Variants of a minibinder against holo-[acyl-carrier-protein] synthase

The target was holo-[acyl-carrier-protein] synthase, the enzyme that attaches a phosphopantetheine arm to acyl carrier protein. Its site was a mostly helical surface where aromatic side chains lay among arginines, with a strand and a loop alongside.

Target sequence: MIVGTGTDLTEIDRIANSIERFGERFLQRIYTAGEIHYCLKKKNSAESLAARFAAKEAGAKALGTGIAKGVSWQEIEVTHLPGGRPAVRFHGRAAERAAAMGVTSSHLSLSHSRAMAIATVILESH

Starting binder, 88 residues: SPLSVEEYAQMAQKFFAELKSIIKNVKKYSKEEKEAKMDKAVDVVQWLLWIKKDVIDLLEDEDAKNRLLSLFKEAKGLMNEAYELLKQ

Predicted complex (target, then binder):
Amino acid sequence: MIVGTGTDLTEIDRIANSIERFGERFLQRIYTAGEIHYCLKKKNSAESLAARFAAKEAGAKALGTGIAKGVSWQEIEVTHLPGGRPAVRFHGRAAERAAAMGVTSSHLSLSHSRAMAIATVILESH
Amino acid sequence: SPLSVEEYAQMAQKFFAELKSIIKNVKKYSKEEKEAKMDKAVDVVQWLLWIKKDVIDLLEDEDAKNRLLSLFKEAKGLMNEAYELLKQ
Repeated sequence: MIVGTGTDLTEIDRIANSIERFGERFLQRIYTAGEIHYCLKKKNSAESLAARFAAKEAGAKALGTGIAKGVSWQEIEVTHLPGGRPAVRFHGRAAERAAAMGVTSSHLSLSHSRAMAIATVILESH
Repeated sequence: SPLSVEEYAQMAQKFFAELKSIIKNVKKYSKEEKEAKMDKAVDVVQWLLWIKKDVIDLLEDEDAKNRLLSLFKEAKGLMNEAYELLKQ
């Protein structure tokens, strides 16, 4: 049974401009060390980081909280499954919320155009 | 449920006070103080990214939307001014 869904669009240029101005201060405020390490290896790191920003927003919408009430950006982490597919993982208060909803599995899809990144999160309870 | 419109406005007012204090006092800051205040500017940037997308753009009440959008624009202007002064 689907218990939560979220979709988000993020302008790649807004993320790129924030990185240009604030560098690691911005990255460390929003992303986990693992996400930073993975994305900075990519040829277009701003695109990869914008996709993960969208994933965190989409995950927060799927939980019904937004980035609010103690749920932080780093508590919604993009990881990779065996074979390299992106996945979402919840930590801290985001994980507590997911457990309270009865979430047993989560699904993440990422895509982008030249200007925009998109993420979709689906949360299931079995 | 998320915060009320008034609670979001109070968050904006706290950022206004902090940013106005930076703008007023930045010429007196040491290098270390400028670095610490740059962390505050980043807090405002992440808030601006989040509040526009997750609250303002989703509001159906046009009066509430316009009120928060006005506060957003003011916070963005103050943040940009503080950033330019801090980076000097």

The binder's second helix made most of the starting interface, running from target Phe22 and Arg25 past Trp73 to Asp8, while its third helix met target Arg21 and Phe22. Every structure and binding effect described here was predicted by computation, not measured.

The first design put tyrosine in place of Asn80 and was predicted to strengthen binding greatly. On the third helix, asparagine had hydrogen-bonded to target Arg21, whereas tyrosine lay against that arginine, probably covering more surface with its ring. New backbone hydrogen bonds to target Arg14 and Lys69 also appeared. This design became the running best.

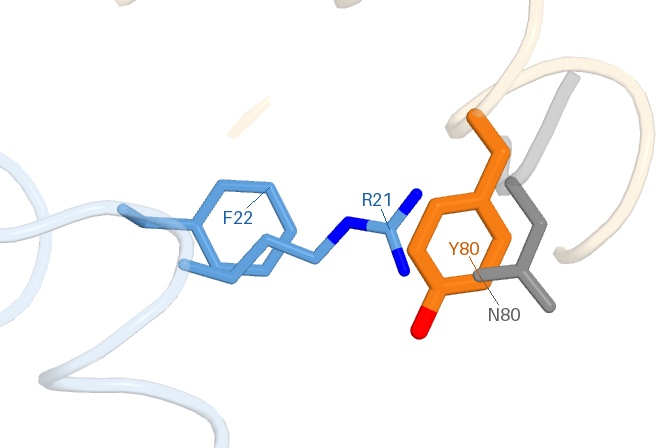
Tyrosine (orange) in place of Asn80 (gray), with target Arg21 and Phe22 in blue. Throughout, dashed lines are the polar contacts of just the one model drawn; a bond that most other predictions lack is treated as absent in the text.

With threonine in place of Trp50, the modelled interaction got much stronger again. Tryptophan, on the second helix, had rested against target Glu57 and Trp73. Threonine hydrogen-bonded to target Arg14 and Glu57, and the binder shifted so that its Asp39 gained a salt bridge to target Arg29. A small polar side chain seemed to suit this charged spot, and the swap was kept.

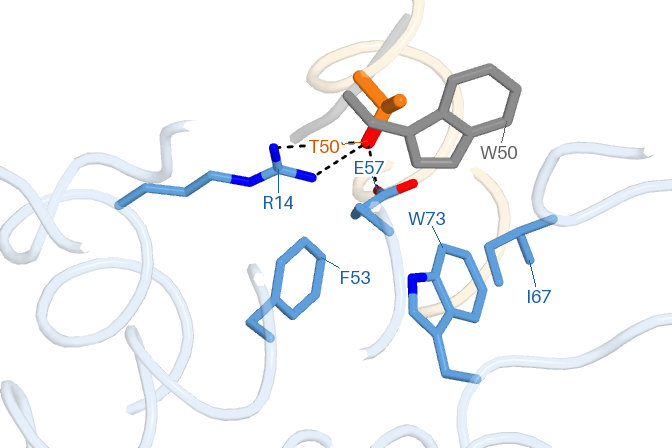
Threonine in place of Trp50, near target Arg14, Glu57 and Trp73.

Serine in place of Thr50 left predicted binding about the same. It gave up the packing against target Glu57 but preserved the hydrogen bonds to Arg14 and Glu57, suggesting that the hydroxyl mattered more than the methyl group. Threonine stayed.

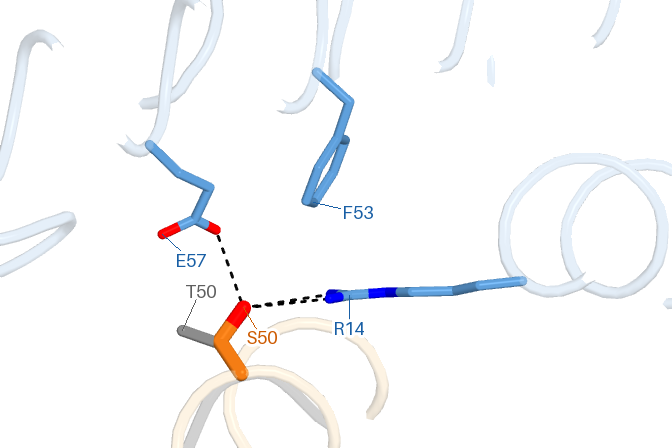
Serine in place of Thr50, with target Arg14, Phe53 and Glu57.

Isoleucine in place of Val45 made no appreciable difference to the modelled interaction. Either side chain leaned on target Phe22 from the second helix, so the extra carbon apparently added little. Valine was retained.

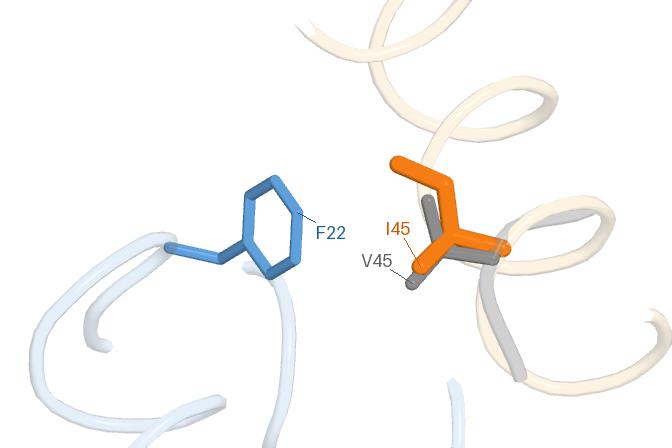
Isoleucine in place of Val45, beside target Phe22.

The next design combined leucine in place of Val42 with glutamine in place of Tyr80, and was predicted to weaken binding sharply. Valine had nestled among target Phe22, Arg25, Phe26 and Arg29, and tyrosine against Arg21 and Phe22. The variant could not be placed reliably on the target and was dropped. Crowding by leucine, loss of the ring, or both could have been responsible.

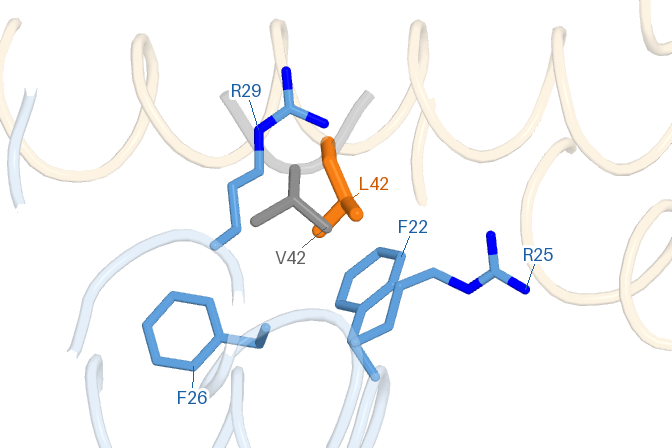
Leucine in place of Val42, with target Phe22, Arg25, Phe26 and Arg29.

With serine in place of Ala41, predicted binding was essentially unchanged. Both residues only grazed target Phe22, which probably explained the tolerance at this second-helix position. The running best kept alanine.

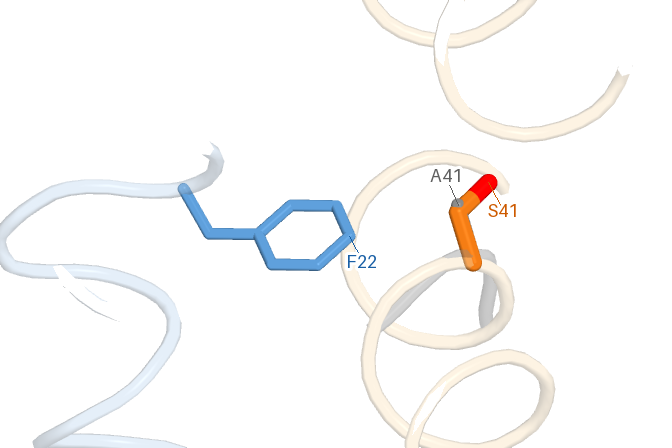
Serine in place of Ala41, near target Phe22.

Tyrosine in place of Asp54 made the modelled interaction weaker. This second-helix aspartate had sat near the like charge of target Asp8 but formed a salt bridge with Lys61. Tyrosine hydrogen-bonded to both, while binder Gln46 lost its packing against target Trp73. Neutral hydrogen bonds may have been a poor trade for the charge pair, and aspartate stayed.

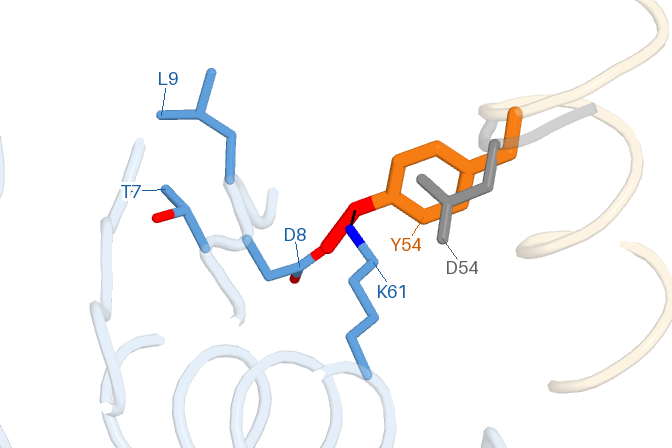
Tyrosine in place of Asp54, with target Asp8 and Lys61.

Methionine in place of Glu84 was predicted to leave binding much as it was. The glutamate, on the third helix, had only brushed target Arg21, and methionine found no lasting contact. The swap was not carried forward.

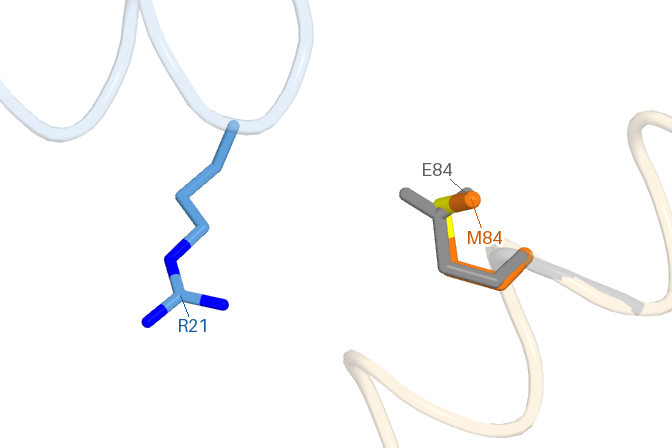
Methionine in place of Glu84, near target Arg21.

Aspartate in place of Val42 was predicted to weaken binding severely. No dependable bound arrangement emerged, and the design was set aside. Although target Arg25 and Arg29 offered positive charge nearby, valine had also touched Phe22 and Phe26, and burying a carboxylate against those rings was probably costly.

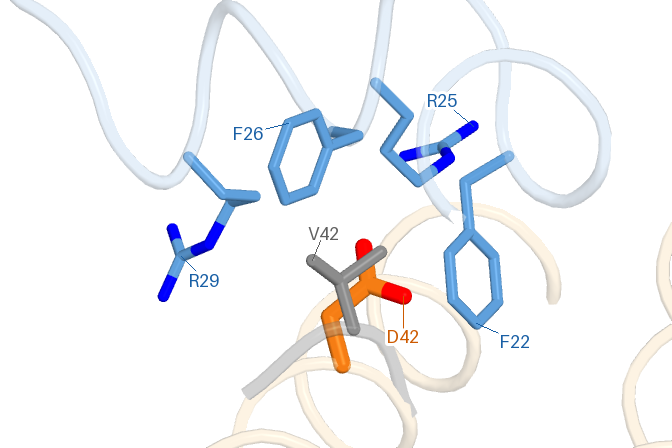
Aspartate in place of Val42, laid onto the earlier pose, with target Phe22, Arg25, Phe26 and Arg29.

Glycine in place of Leu19 came together with histidine in place of Glu35, and the modelled interaction got stronger. Position 19, on the first helix, had no stable contact with the target before or after. On the second helix, a salt bridge to target Arg25 became a hydrogen bond from histidine, and binder Asp43 gained packing against target Arg29 and Trp73. These contacts did not clearly explain the gain, and neither swap could be credited alone. Both entered the running best.

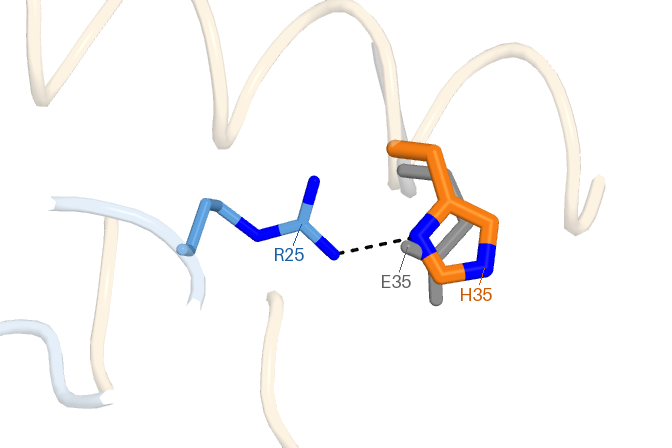
Histidine in place of Glu35, beside target Arg25.

A design with glutamate in place of Val42 and tyrosine in place of Lys53 was predicted to bind far more weakly. Glutamate formed salt bridges with target Arg25 and Arg29 but lost touch with Phe26. Lysine had paired with target Asp8 and held Leu9 through packing and a backbone hydrogen bond, whereas tyrosine lay against Glu11 and Arg14. Either loss could have mattered, and neither swap was kept.

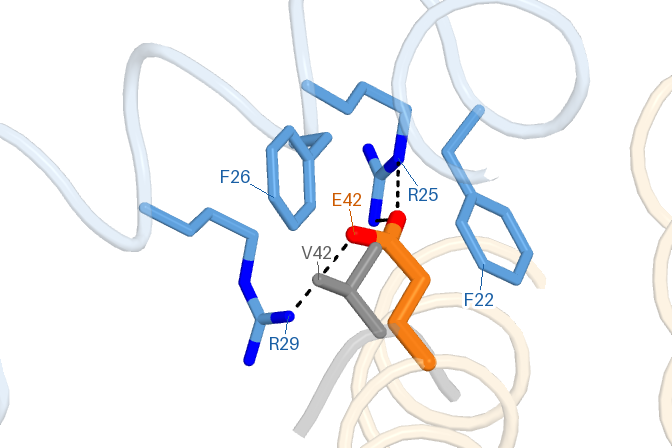
Glutamate in place of Val42, among target Phe22, Arg25, Phe26 and Arg29.

Leucine in place of Gln46 weakened the modelled interaction greatly. From the middle of the second helix, glutamine had hydrogen-bonded to target Arg14 and Ser18 while touching Phe26 and Trp73. Leucine added nonpolar contact with target Ile30 and Phe53, but the hydrogen bonds vanished and binder Trp47 let go of target Ile67 and Trp73. Extra packing apparently could not replace the polar links, so glutamine stayed.

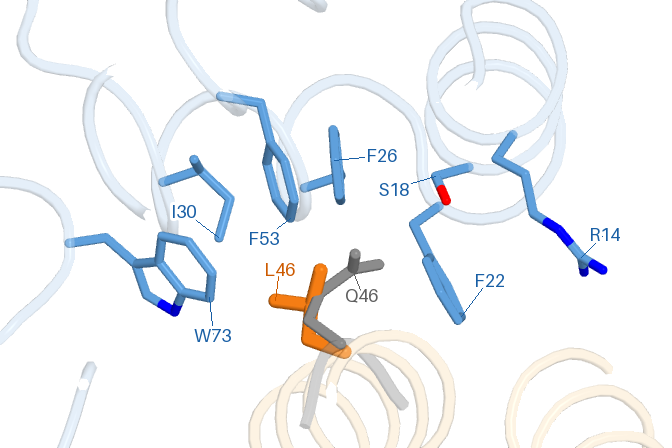
Leucine in place of Gln46, with target Arg14, Ser18, Phe26, Ile30, Phe53 and Trp73.

With arginine in place of His35, predicted binding held about level. A hydrogen bond to target Arg25 gave way to neighbouring positive charges, perhaps tolerated because this end of the interface was open to water. Histidine remained.

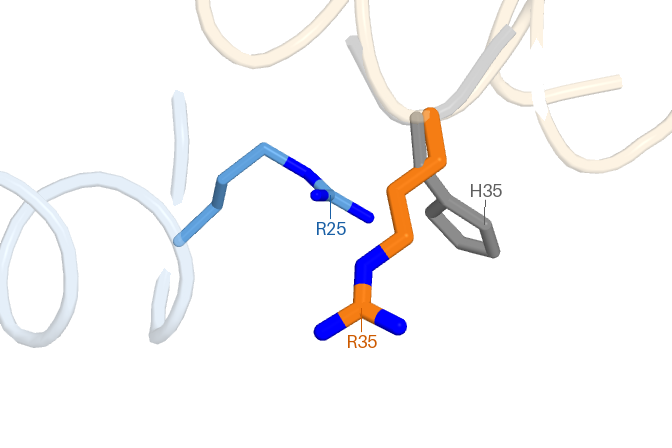
Arginine in place of His35, next to target Arg25.

Serine in place of Val45 had little effect on the modelled interaction. Serine still touched target Phe22, and lost contacts at binder Asp43 and Trp47 carried no evident cost. The running best kept valine.

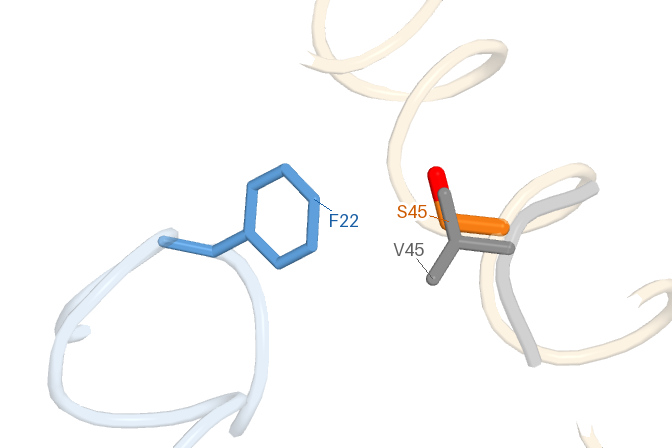
Serine in place of Val45, beside target Phe22.

Pairing methionine in place of Leu49 with tryptophan in place of Thr50 was predicted to weaken binding by a wide margin. Methionine lay against target Arg14 as leucine had. Tryptophan hydrogen-bonded to target Glu57 and reached Gly66 and Ile67, but lacked threonine's bond to Arg14. The earlier result at position 50 made tryptophan the likelier cause, though methionine was never tested alone. Both were discarded.

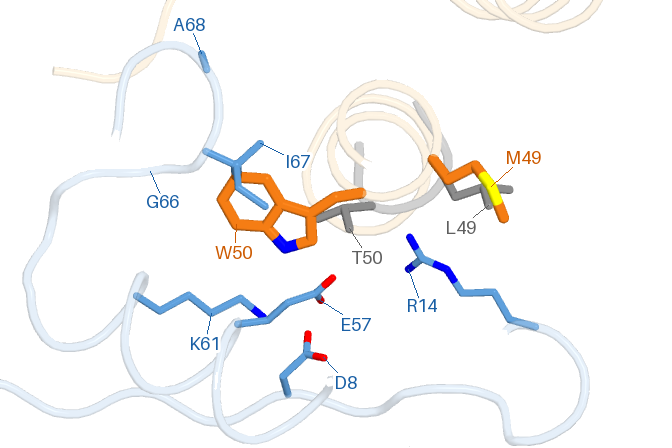
Methionine in place of Leu49 and tryptophan in place of Thr50, with target Arg14, Glu57, Gly66 and Ile67.

With leucine in place of Tyr83, the modelled interaction got much weaker. From the third helix, tyrosine had rested on target Phe22 and Arg25 and hydrogen-bonded to the Phe22 backbone. Leucine, shorter and without a hydroxyl, made no lasting contact. The binder also shifted, and its Asp39 lost the salt bridge to target Arg29, suggesting that tyrosine helped hold the orientation. Tyrosine was retained.

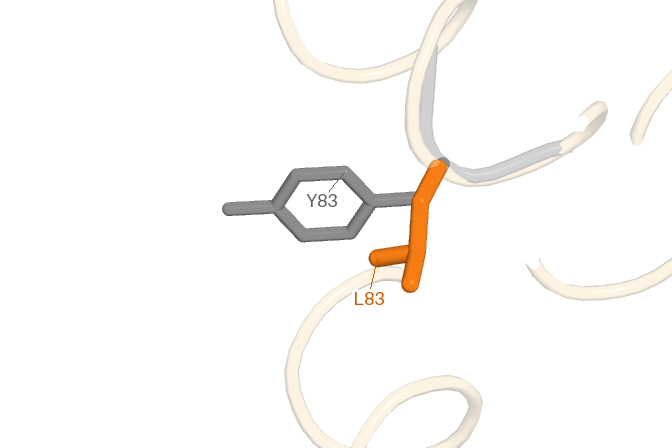
Leucine in place of Tyr83, with the old binder laid onto the new pose.

Methionine in place of Gln46 was predicted to weaken binding. It kept the backbone hydrogen bond to target Arg14 and lay against Phe26, Phe53 and Trp73, but lost the side-chain bonds to Arg14 and Ser18. Binder Trp47 again released target Ile67 and Trp73. As with leucine, this pointed to a need for glutamine's amide, and the swap was rejected.

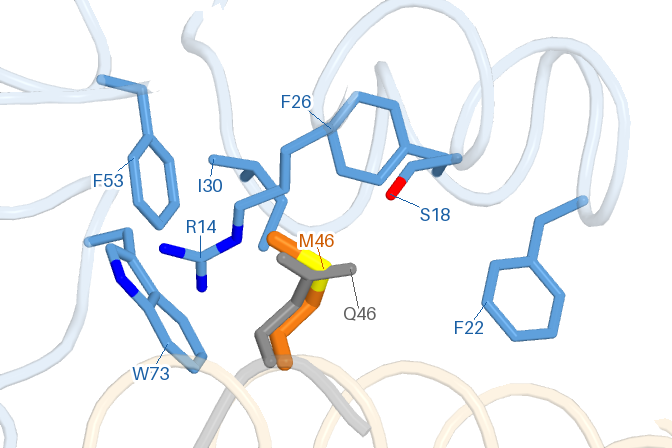
Methionine in place of Gln46, with target Arg14, Ser18, Phe26, Phe53 and Trp73.

The best design overall carried glycine in place of Leu19, histidine in place of Glu35, threonine in place of Trp50 and tyrosine in place of Asn80. It was predicted to bind far more strongly than the start, with a confidently modelled interface.

Final sequence: SPLSVEEYAQMAQKFFAEGKSIIKNVKKYSKEEKHAKMDKAVDVVQWLLTIKKDVIDLLEDEDAKNRLLSLFKEAKGLMYEAYELLKQ

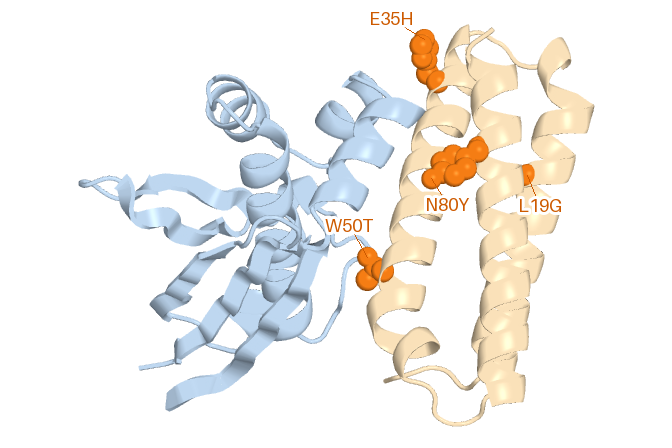
The final complex, with the target pale blue, the binder pale orange and the changed side chains as orange spheres.

For this target, the predictions favored a second helix that mixed compact packing with well-placed polar groups. Binder Val42 fitted against target Phe22 and Phe26, Gln46 bonded to target Arg14 and Ser18, and a small hydroxyl residue at 50, threonine or serine, linked target Arg14 and Glu57. Around them, binder Asp39 and Asp43 paired with the target's arginines, Lys53 with target Asp8, and Asp54 with target Lys61, though of these only Asp54 was varied alone. On the third helix, the predictions favored tyrosines at 80 and 83, covering target Arg21, Phe22 and Arg25. Binder positions 35, 41, 45 and 84 tolerated the swaps tried.

The changes to avoid, by the same predictions, were an acidic residue at 42, a nonpolar replacement for Gln46, tryptophan at 50, tyrosine at 54 and leucine at 83. In the middle of this site, added hydrophobic contact did not make up for lost hydrogen bonds.